# Design review: a minibinder against Nitrospirota acylphosphatase

The target is acylphosphatase from Nitrospirota.

Target sequence: MSELVRARVLVSGIVQGVAFRAFTQRQALRLNLLGGVRNLDDGRVEAIIEGVRKDVDALIELLRQGPPMARVERVEIEWGAPSGTEQTFQIWY

Starting binder sequence: NTITKEELLKALEMEPSKDKDGIPIYVAYDKEVGKVDVDAEDFQSLLNIMSLVASGKIPMSDKAIKKFLRETFGFTSKMISAVVELVKEAKNR

Modelled complex:
Amino acid sequence: MSELVRARVLVSGIVQGVAFRAFTQRQALRLNLLGGVRNLDDGRVEAIIEGVRKDVDALIELLRQGPPMARVERVEIEWGAPSGTEQTFQIWY
Amino acid sequence: NTITKEELLKALEMEPSKDKDGIPIYVAYDKEVGKVDVDAEDFQSLLNIMSLVASGKIPMSDKAIKKFLRETFGFTSKMISAVVELVKEAKNR
């Protein structure tokens, strides 16, 4: 049986202004993951990712790489239970 | 060697719009895949990156450009080809 999980992922580095949110949303949708991604005022990117653990892990590994112009310096992960409220994967403002 | 916003919108056949929350986006419609959209902030990032490639300030092969466009924005082959041709034309300015 597949385990459903939630991850709050904080990405630090050169990660804003490099299409990181578009990259995250595209990959999340391809992996059938739910949640959202936004730019934080402190320069980090925050992603909330819900889905099957294997697929959440796959997205996190893609975020460690980032799109071509990104330089990911740190990825912090907080695991939790899925909210059940997400219907798609959105860019949040 | 700078690509303009209007040139990129024309190549992608995108029009300005807004999402369900009023956030500015650009959209194109394709008969097979339906709506392709990019929020205005990520579109600006795309514009900046393609202009840097066209001016020679960052090296990206045509293959790398295609991969970036597909994986980050989910552009169709037609859209990707149009951007690659725009970059090629801009390099010759």

Every structure and binding outcome described here is a computational prediction, not a measurement.

## 1. p.Asp19Met/p.Arg70Asp

With the starting design as the template, p.Asp19Met/p.Arg70Asp leaves predicted binding about the same. Binder position 19 gives up a marginal contact with target Tyr93, and position 70 only grazes target Arg26 with either charge. Binder Asp30 and Glu32 gain salt bridges to that arginine, but losses elsewhere, including the hydrogen bond from binder Lys20 to target Gln90, may offset them. Neither mutation is kept.

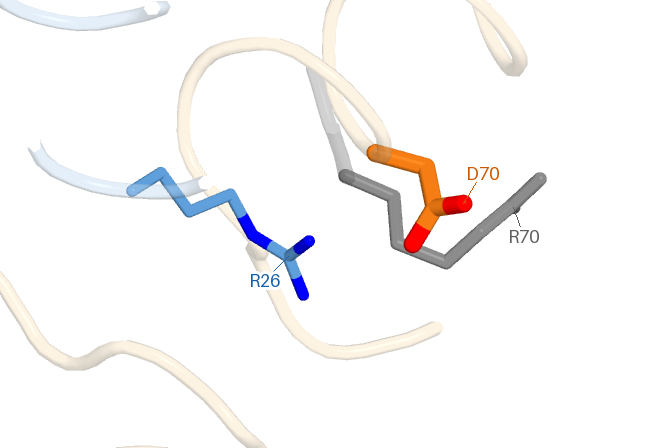
Binder p.Arg70Asp beside target Arg26, with the old side chain gray, the new one orange and the target residue blue. Only one of the repeated predictions is pictured each time, with dashes for its possible hydrogen bonds; the text follows the consensus of the predictions, so the two can differ.

## 2. p.Val53Ile/p.Phe68Tyr

The p.Val53Ile/p.Phe68Tyr variant is far less likely to bind, by the model, and cannot be placed reliably on the target. In the template, Val53 has no stable target contact, while Phe68 rests against target Pro68. An added hydroxyl may suit that nonpolar contact poorly, though the two mutations are not separated.

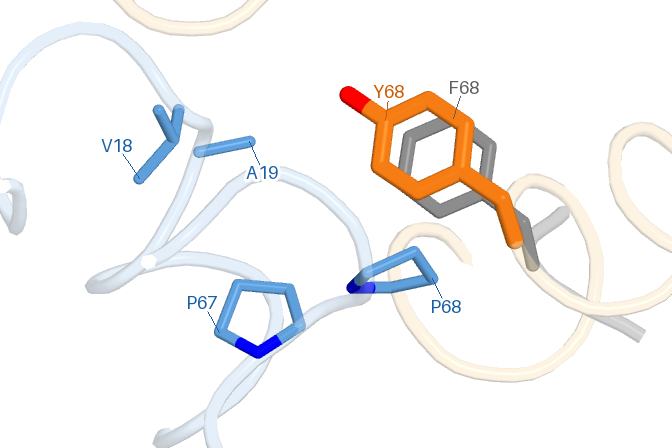
Binder p.Phe68Tyr with target Val18, Ala19, Pro67 and Pro68.

## 3. p.Phe68Leu/p.Thr72Leu

Combining p.Phe68Leu/p.Thr72Leu is predicted to impair binding severely, leaving no trustworthy complex. Both positions lie in binder helix 3, where Phe68 meets target Pro68 and Thr72 fits against target Ala22 and Phe23. Leucine removes a flat ring at one site and adds bulk at the other, so shape may matter more than hydrophobicity alone.

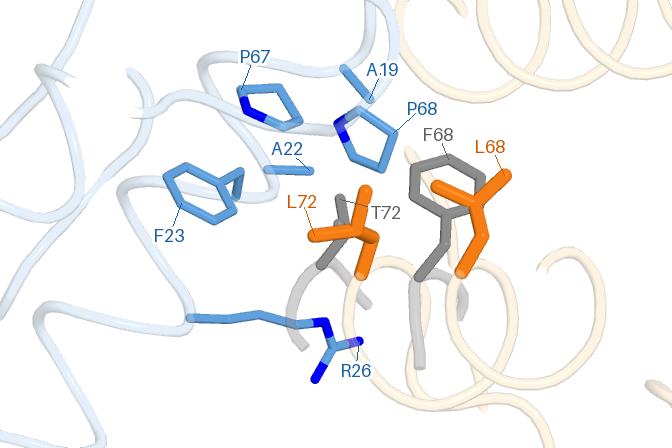
Binder p.Phe68Leu/p.Thr72Leu with target Ala22, Phe23, Pro67 and Pro68.

## 4. p.Ile23Arg/p.Asp42Asn

By the model, p.Ile23Arg/p.Asp42Asn makes binding much less likely, and the binder's placement becomes uncertain. Template Ile23 lies against target Tyr93, while template Asp42 forms a salt bridge with target Arg21 and a hydrogen bond to the backbone of target Ala22. Asparagine lacks the charge for that bridge, and arginine brings charge to a hydrophobic contact; either could be responsible.

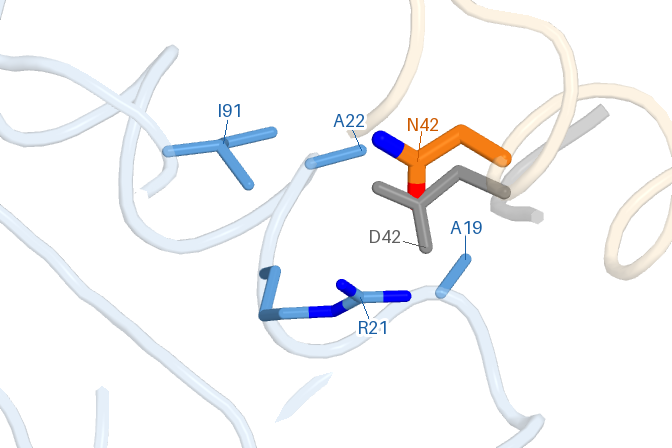
Binder p.Asp42Asn with target Ala19, Arg21, Ala22 and Ile91.

## 5. p.Glu41Ala/p.Thr72Ser

The pair p.Glu41Ala/p.Thr72Ser is predicted to impair binding greatly. No dependable structure emerges, so the explanation rests on the template. Alanine cannot keep the salt bridge from binder Glu41 to target Arg21, and serine lacks the methyl group that probably helps binder Thr72 fit against target Ala22 and Phe23.

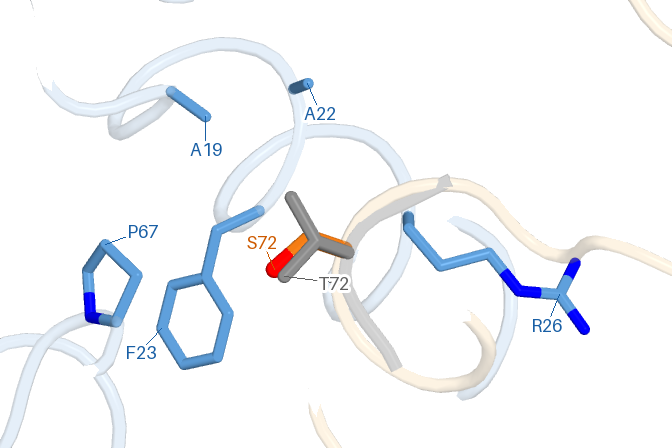
Binder p.Thr72Ser with target Ala19, Ala22, Phe23 and Arg26.

## 6. p.Ser45Gln/p.Glu71Asp

With p.Ser45Gln/p.Glu71Asp, the model finds binding far less likely and settles on no convincing arrangement. Binder Ser45, in helix 2, nestles against the target loop of Gly17, Val18 and Ala19, hydrogen bonding to the glycine backbone. Binder Glu71 has a backbone hydrogen bond with target Gln27. Glutamine may be too long beside the loop, although this variant cannot apportion the loss.

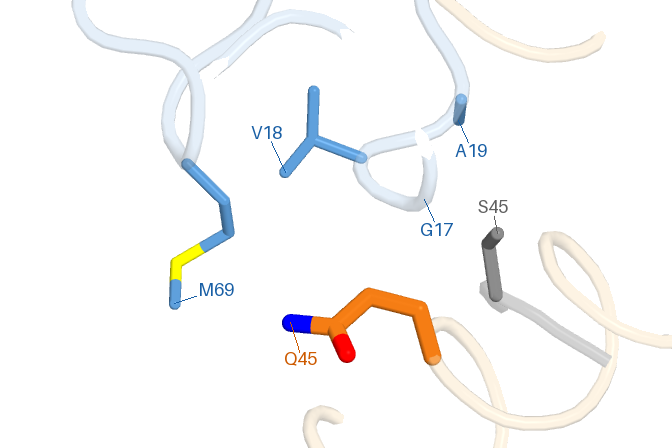
Binder p.Ser45Gln with target Gly17, Val18, Ala19 and Met69.

## 7. p.Ile58Arg/p.Thr72Leu

Introducing p.Ile58Arg/p.Thr72Leu is predicted to impair binding sharply, with no reliable new contacts to inspect. Binder Ile58 sits in a loop against target Met69, a nonpolar partner ill suited to arginine. Leucine at binder position 72 now appears in a second large loss, which suggests crowding near target Ala22 and Phe23 without proving it.

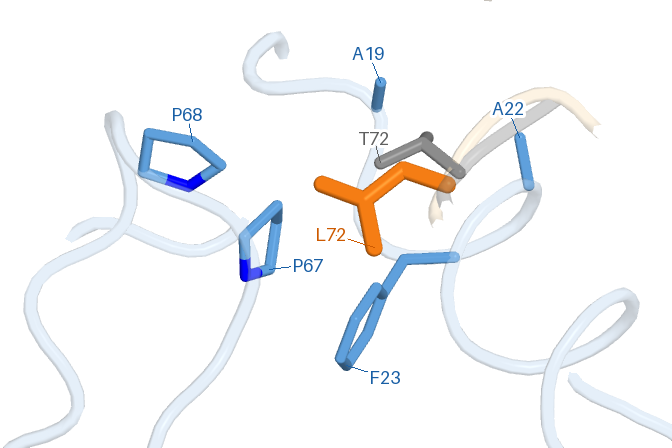
Binder p.Thr72Leu, overlaid on the template's pose, with target Ala19, Ala22 and Phe23.

## 8. p.Asp42Thr/p.Leu86Ala

The model rates p.Asp42Thr/p.Leu86Ala much less likely to bind and leaves its orientation unresolved. Threonine cannot reproduce the charge pairing of binder Asp42 with target Arg21. Binder Leu86, in helix 4, has no lasting target contact, so any cost of shortening it is probably indirect, perhaps through the binder's own fold.

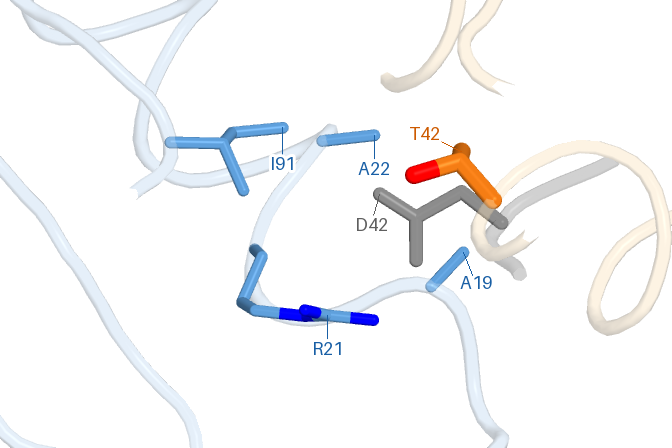
Binder p.Asp42Thr with target Ala19, Arg21, Ala22 and Ile91.

## 9. p.Asp42Leu/p.Phe73Gly

For p.Asp42Leu/p.Phe73Gly, the prediction is heavily impaired binding and no credible complex. A leucine side chain offers neither the salt bridge nor the hydrogen bond of binder Asp42. Glycine removes the ring covering target Ala19 and Ala22 and may also loosen binder helix 3.

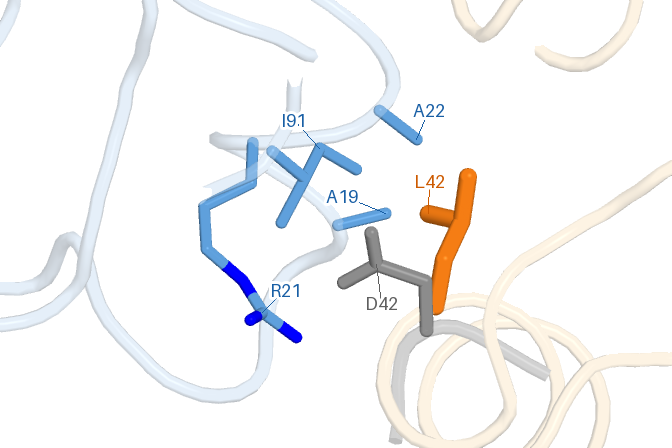
Binder p.Asp42Leu, overlaid on the template's pose, with target Ala19, Arg21 and Ala22.

## 10. p.Ser45Lys/p.Ile58Phe

The p.Ser45Lys/p.Ile58Phe variant is far less likely to bind, by the model, and has no well-defined position on the target. Lysine puts a long, positive side chain where a small serine meets target Gly17 through Ala19. Phenylalanine enlarges the group facing target Met69. Either could disturb the fit, and the starting design remains the template.

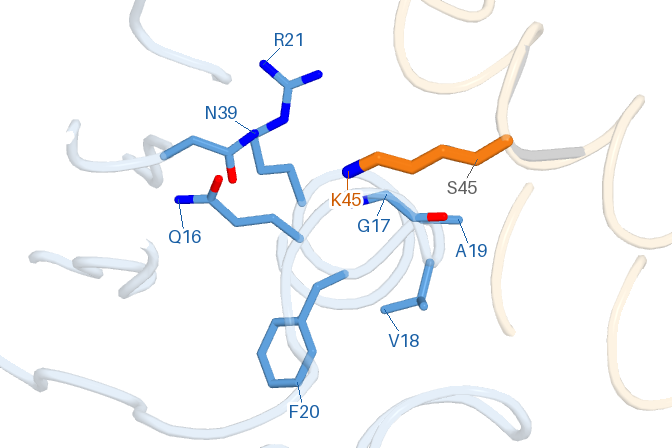
Binder p.Ser45Lys, overlaid on the template's pose, with target Gln16 through Arg21 and Asn39.

## 11. p.Lys20Glu/p.Ile58Phe

The pair p.Lys20Glu/p.Ile58Phe is predicted to improve binding greatly and becomes the template. Where binder Ile58 reaches only target Met69, Phe58 also covers target Pro68. Binder Leu52 and Met60 join this patch, against target Met69 and Pro68 respectively. Binder position 20 loses its hydrogen bond to target Gln90, and binder Glu41 loses its packing against target Arg21 but keeps the salt bridge.

Broader hydrophobic contact plausibly explains the gain, though the charge reversal may contribute. The result also points to binder Lys45 as the likelier problem in variant 10.

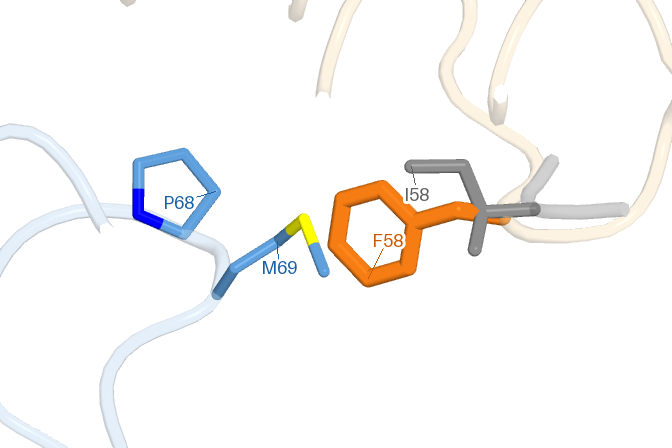
Binder p.Ile58Phe with target Pro68 and Met69.

## 12. p.Ser45Asp/p.Glu71Asp

Adding p.Ser45Asp/p.Glu71Asp makes binding more likely, by the model, and both mutations enter the template. Binder Asp45 trades serine's hydrogen bond to target Gly17 for bonds to the backbone of target Val18 and Ala19. A compact carboxylate is a natural partner for a loop's backbone NH groups. Binder Asp71 retains the backbone hydrogen bond with target Gln27 and adds a salt bridge to target Arg30. Either mutation may drive the gain, and glutamine now looks the more probable liability in variant 6.

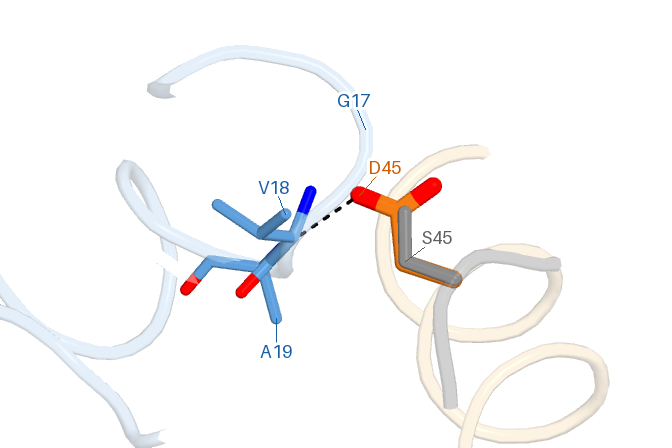
Binder p.Ser45Asp with target Gly17, Val18 and Ala19.

## 13. p.Asp45Leu/p.Gly74Trp

Against the updated template, p.Asp45Leu/p.Gly74Trp is predicted to impair binding severely, and the binding geometry becomes uncertain. Leucine's side chain cannot hydrogen bond to the backbone of target Val18 and Ala19. Binder Gly74 only brushes target Arg26, but a bulky tryptophan there could strain the binder's loop.

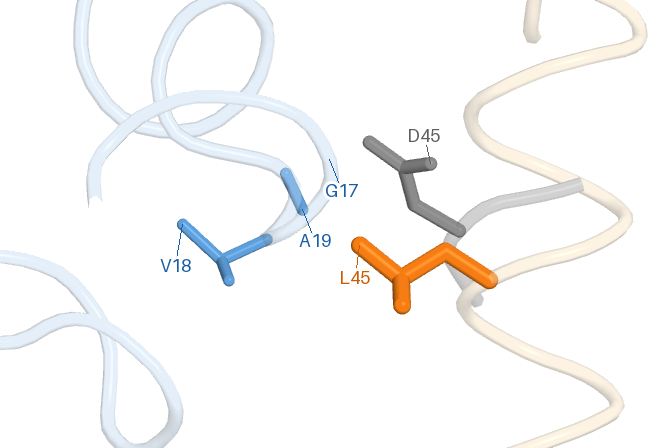
Binder p.Asp45Leu with target Gly17, Val18 and Ala19.

## 14. p.Glu41Lys/p.Met60Arg

By the model, p.Glu41Lys/p.Met60Arg is less likely to bind than the template. Binder position 41 loses its salt bridge with target Arg21 and lies against target Tyr93 instead. Binder Arg60 keeps only a glancing version of methionine's contact with target Pro68. Both lost interactions plausibly contribute.

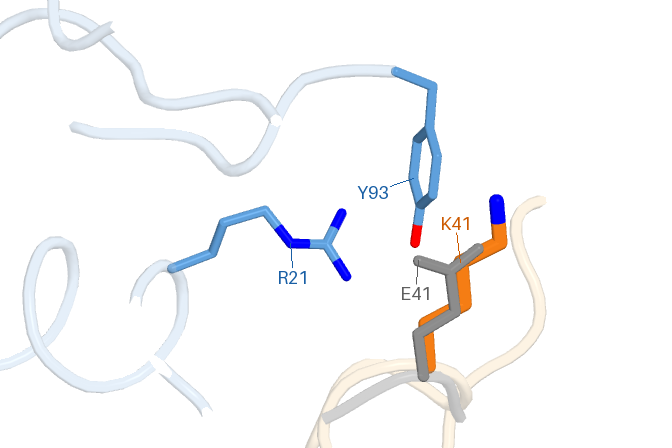
Binder p.Glu41Lys with target Arg21 and Tyr93.

## 15. p.Glu41Trp/p.Ile49Trp

Together, p.Glu41Trp/p.Ile49Trp are predicted to impair binding by a wide margin. Binder Trp41 meets target Tyr93, while Trp49 keeps isoleucine's contacts with target Val18 and Met69 and hydrogen bonds to the backbone of target Gly17. However, binder positions 39 and 41 lose their salt bridges to target Arg21, and binder Asp45 loses its bond to target Val18. The large rings seem to displace interactions worth more than those they add.

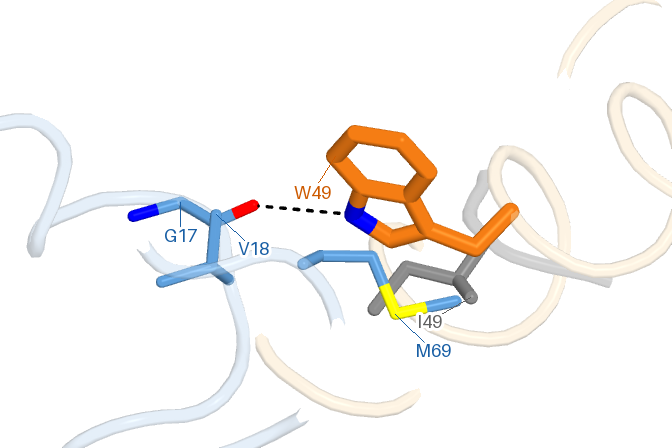
Binder p.Ile49Trp with target Gly17, Val18 and Met69.

## 16. p.Asp42Gly/p.Phe68Trp

With p.Asp42Gly/p.Phe68Trp, binding is much less likely, by the model. Binder Trp68 still meets target Pro68, but Gly42 gives up aspartate's hold on target Arg21 and Ala22. The salt bridge from binder Asp39 to target Arg21 also disappears, as do the bond from binder Asp45 to target Val18 and the contact of binder Leu52 with target Met69. Losing the aspartate, enlarging the ring or both may unsettle the wider interface.

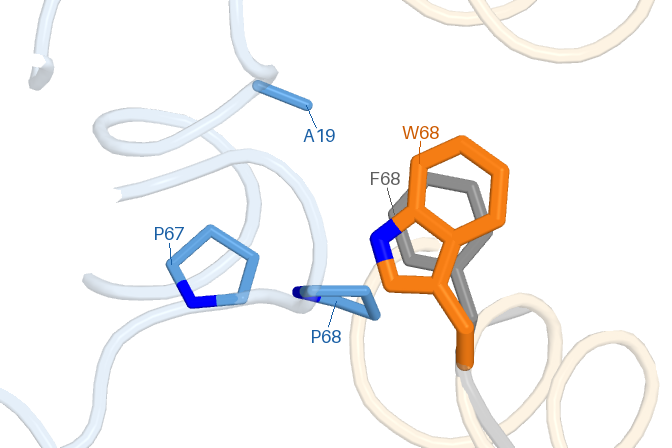
Binder p.Phe68Trp with target Ala19, Pro67 and Pro68.

## 17. p.Ile23Phe/p.Arg70Leu

The p.Ile23Phe/p.Arg70Leu variant is predicted to improve binding and becomes the template. Binder Phe23, in strand 2, lies against target Tyr93 as isoleucine does, and binder position 70 still only skims target Arg26. Binder Asp42 regains close packing with target Arg21. Aromatic pairing or reduced repulsion near target Arg26 could help, but the contacts change too little to settle the cause.

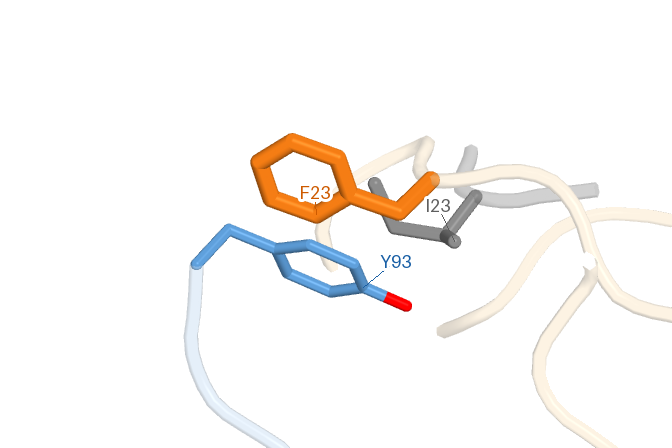
Binder p.Ile23Phe with target Tyr93.

## What the predictions favor

The best design overall is variant 17, carrying p.Lys20Glu/p.Ile23Phe/p.Ser45Asp/p.Ile58Phe/p.Arg70Leu/p.Glu71Asp. By the model, it is far more likely to bind than the starting design, and its interface is predicted with confidence.

Final binder sequence: NTITKEELLKALEMEPSKDEDGFPIYVAYDKEVGKVDVDAEDFQDLLNIMSLVASGKFPMSDKAIKKFLLDTFGFTSKMISAVVELVKEAKNR

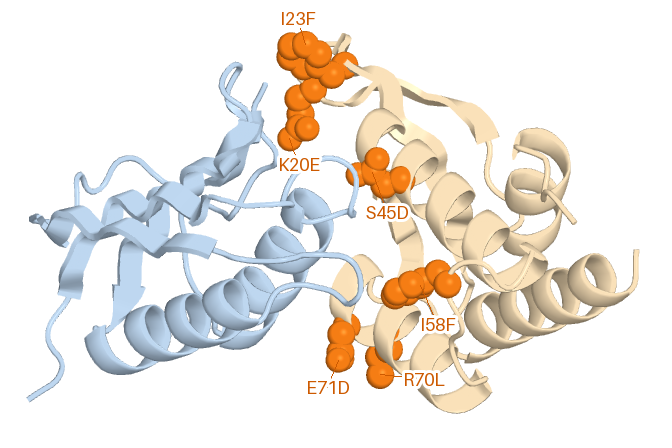
The final complex, with the target pale blue, the binder pale orange and side chains that differ from the start as orange spheres.

The predictions favor acidic binder residues at the polar contacts: Asp39, Glu41 and Asp42 around target Arg21, Asp45 against the backbone of target Val18 and Ala19, and Asp71 near target Arg30. Every replacement of binder Asp42 accompanies a large predicted loss, though always alongside another mutation.

They also favor closely fitted nonpolar contacts. Binder Ile49, Leu52, Phe58, Met60 and Phe68 cover the patch formed by target Pro68 and Met69. Binder Thr72 and Phe73 meet the target helix around Ala22, and binder Phe23 faces target Tyr93.

The disfavored binder variants carry long or nonpolar side chains at 45, positive charge at 23, 41, 58 or 60, tryptophan at 41 and 49, or replacements for Phe68 or Thr72. Because the mutations all come in pairs, these cautions are firmest where different variants point to the same position.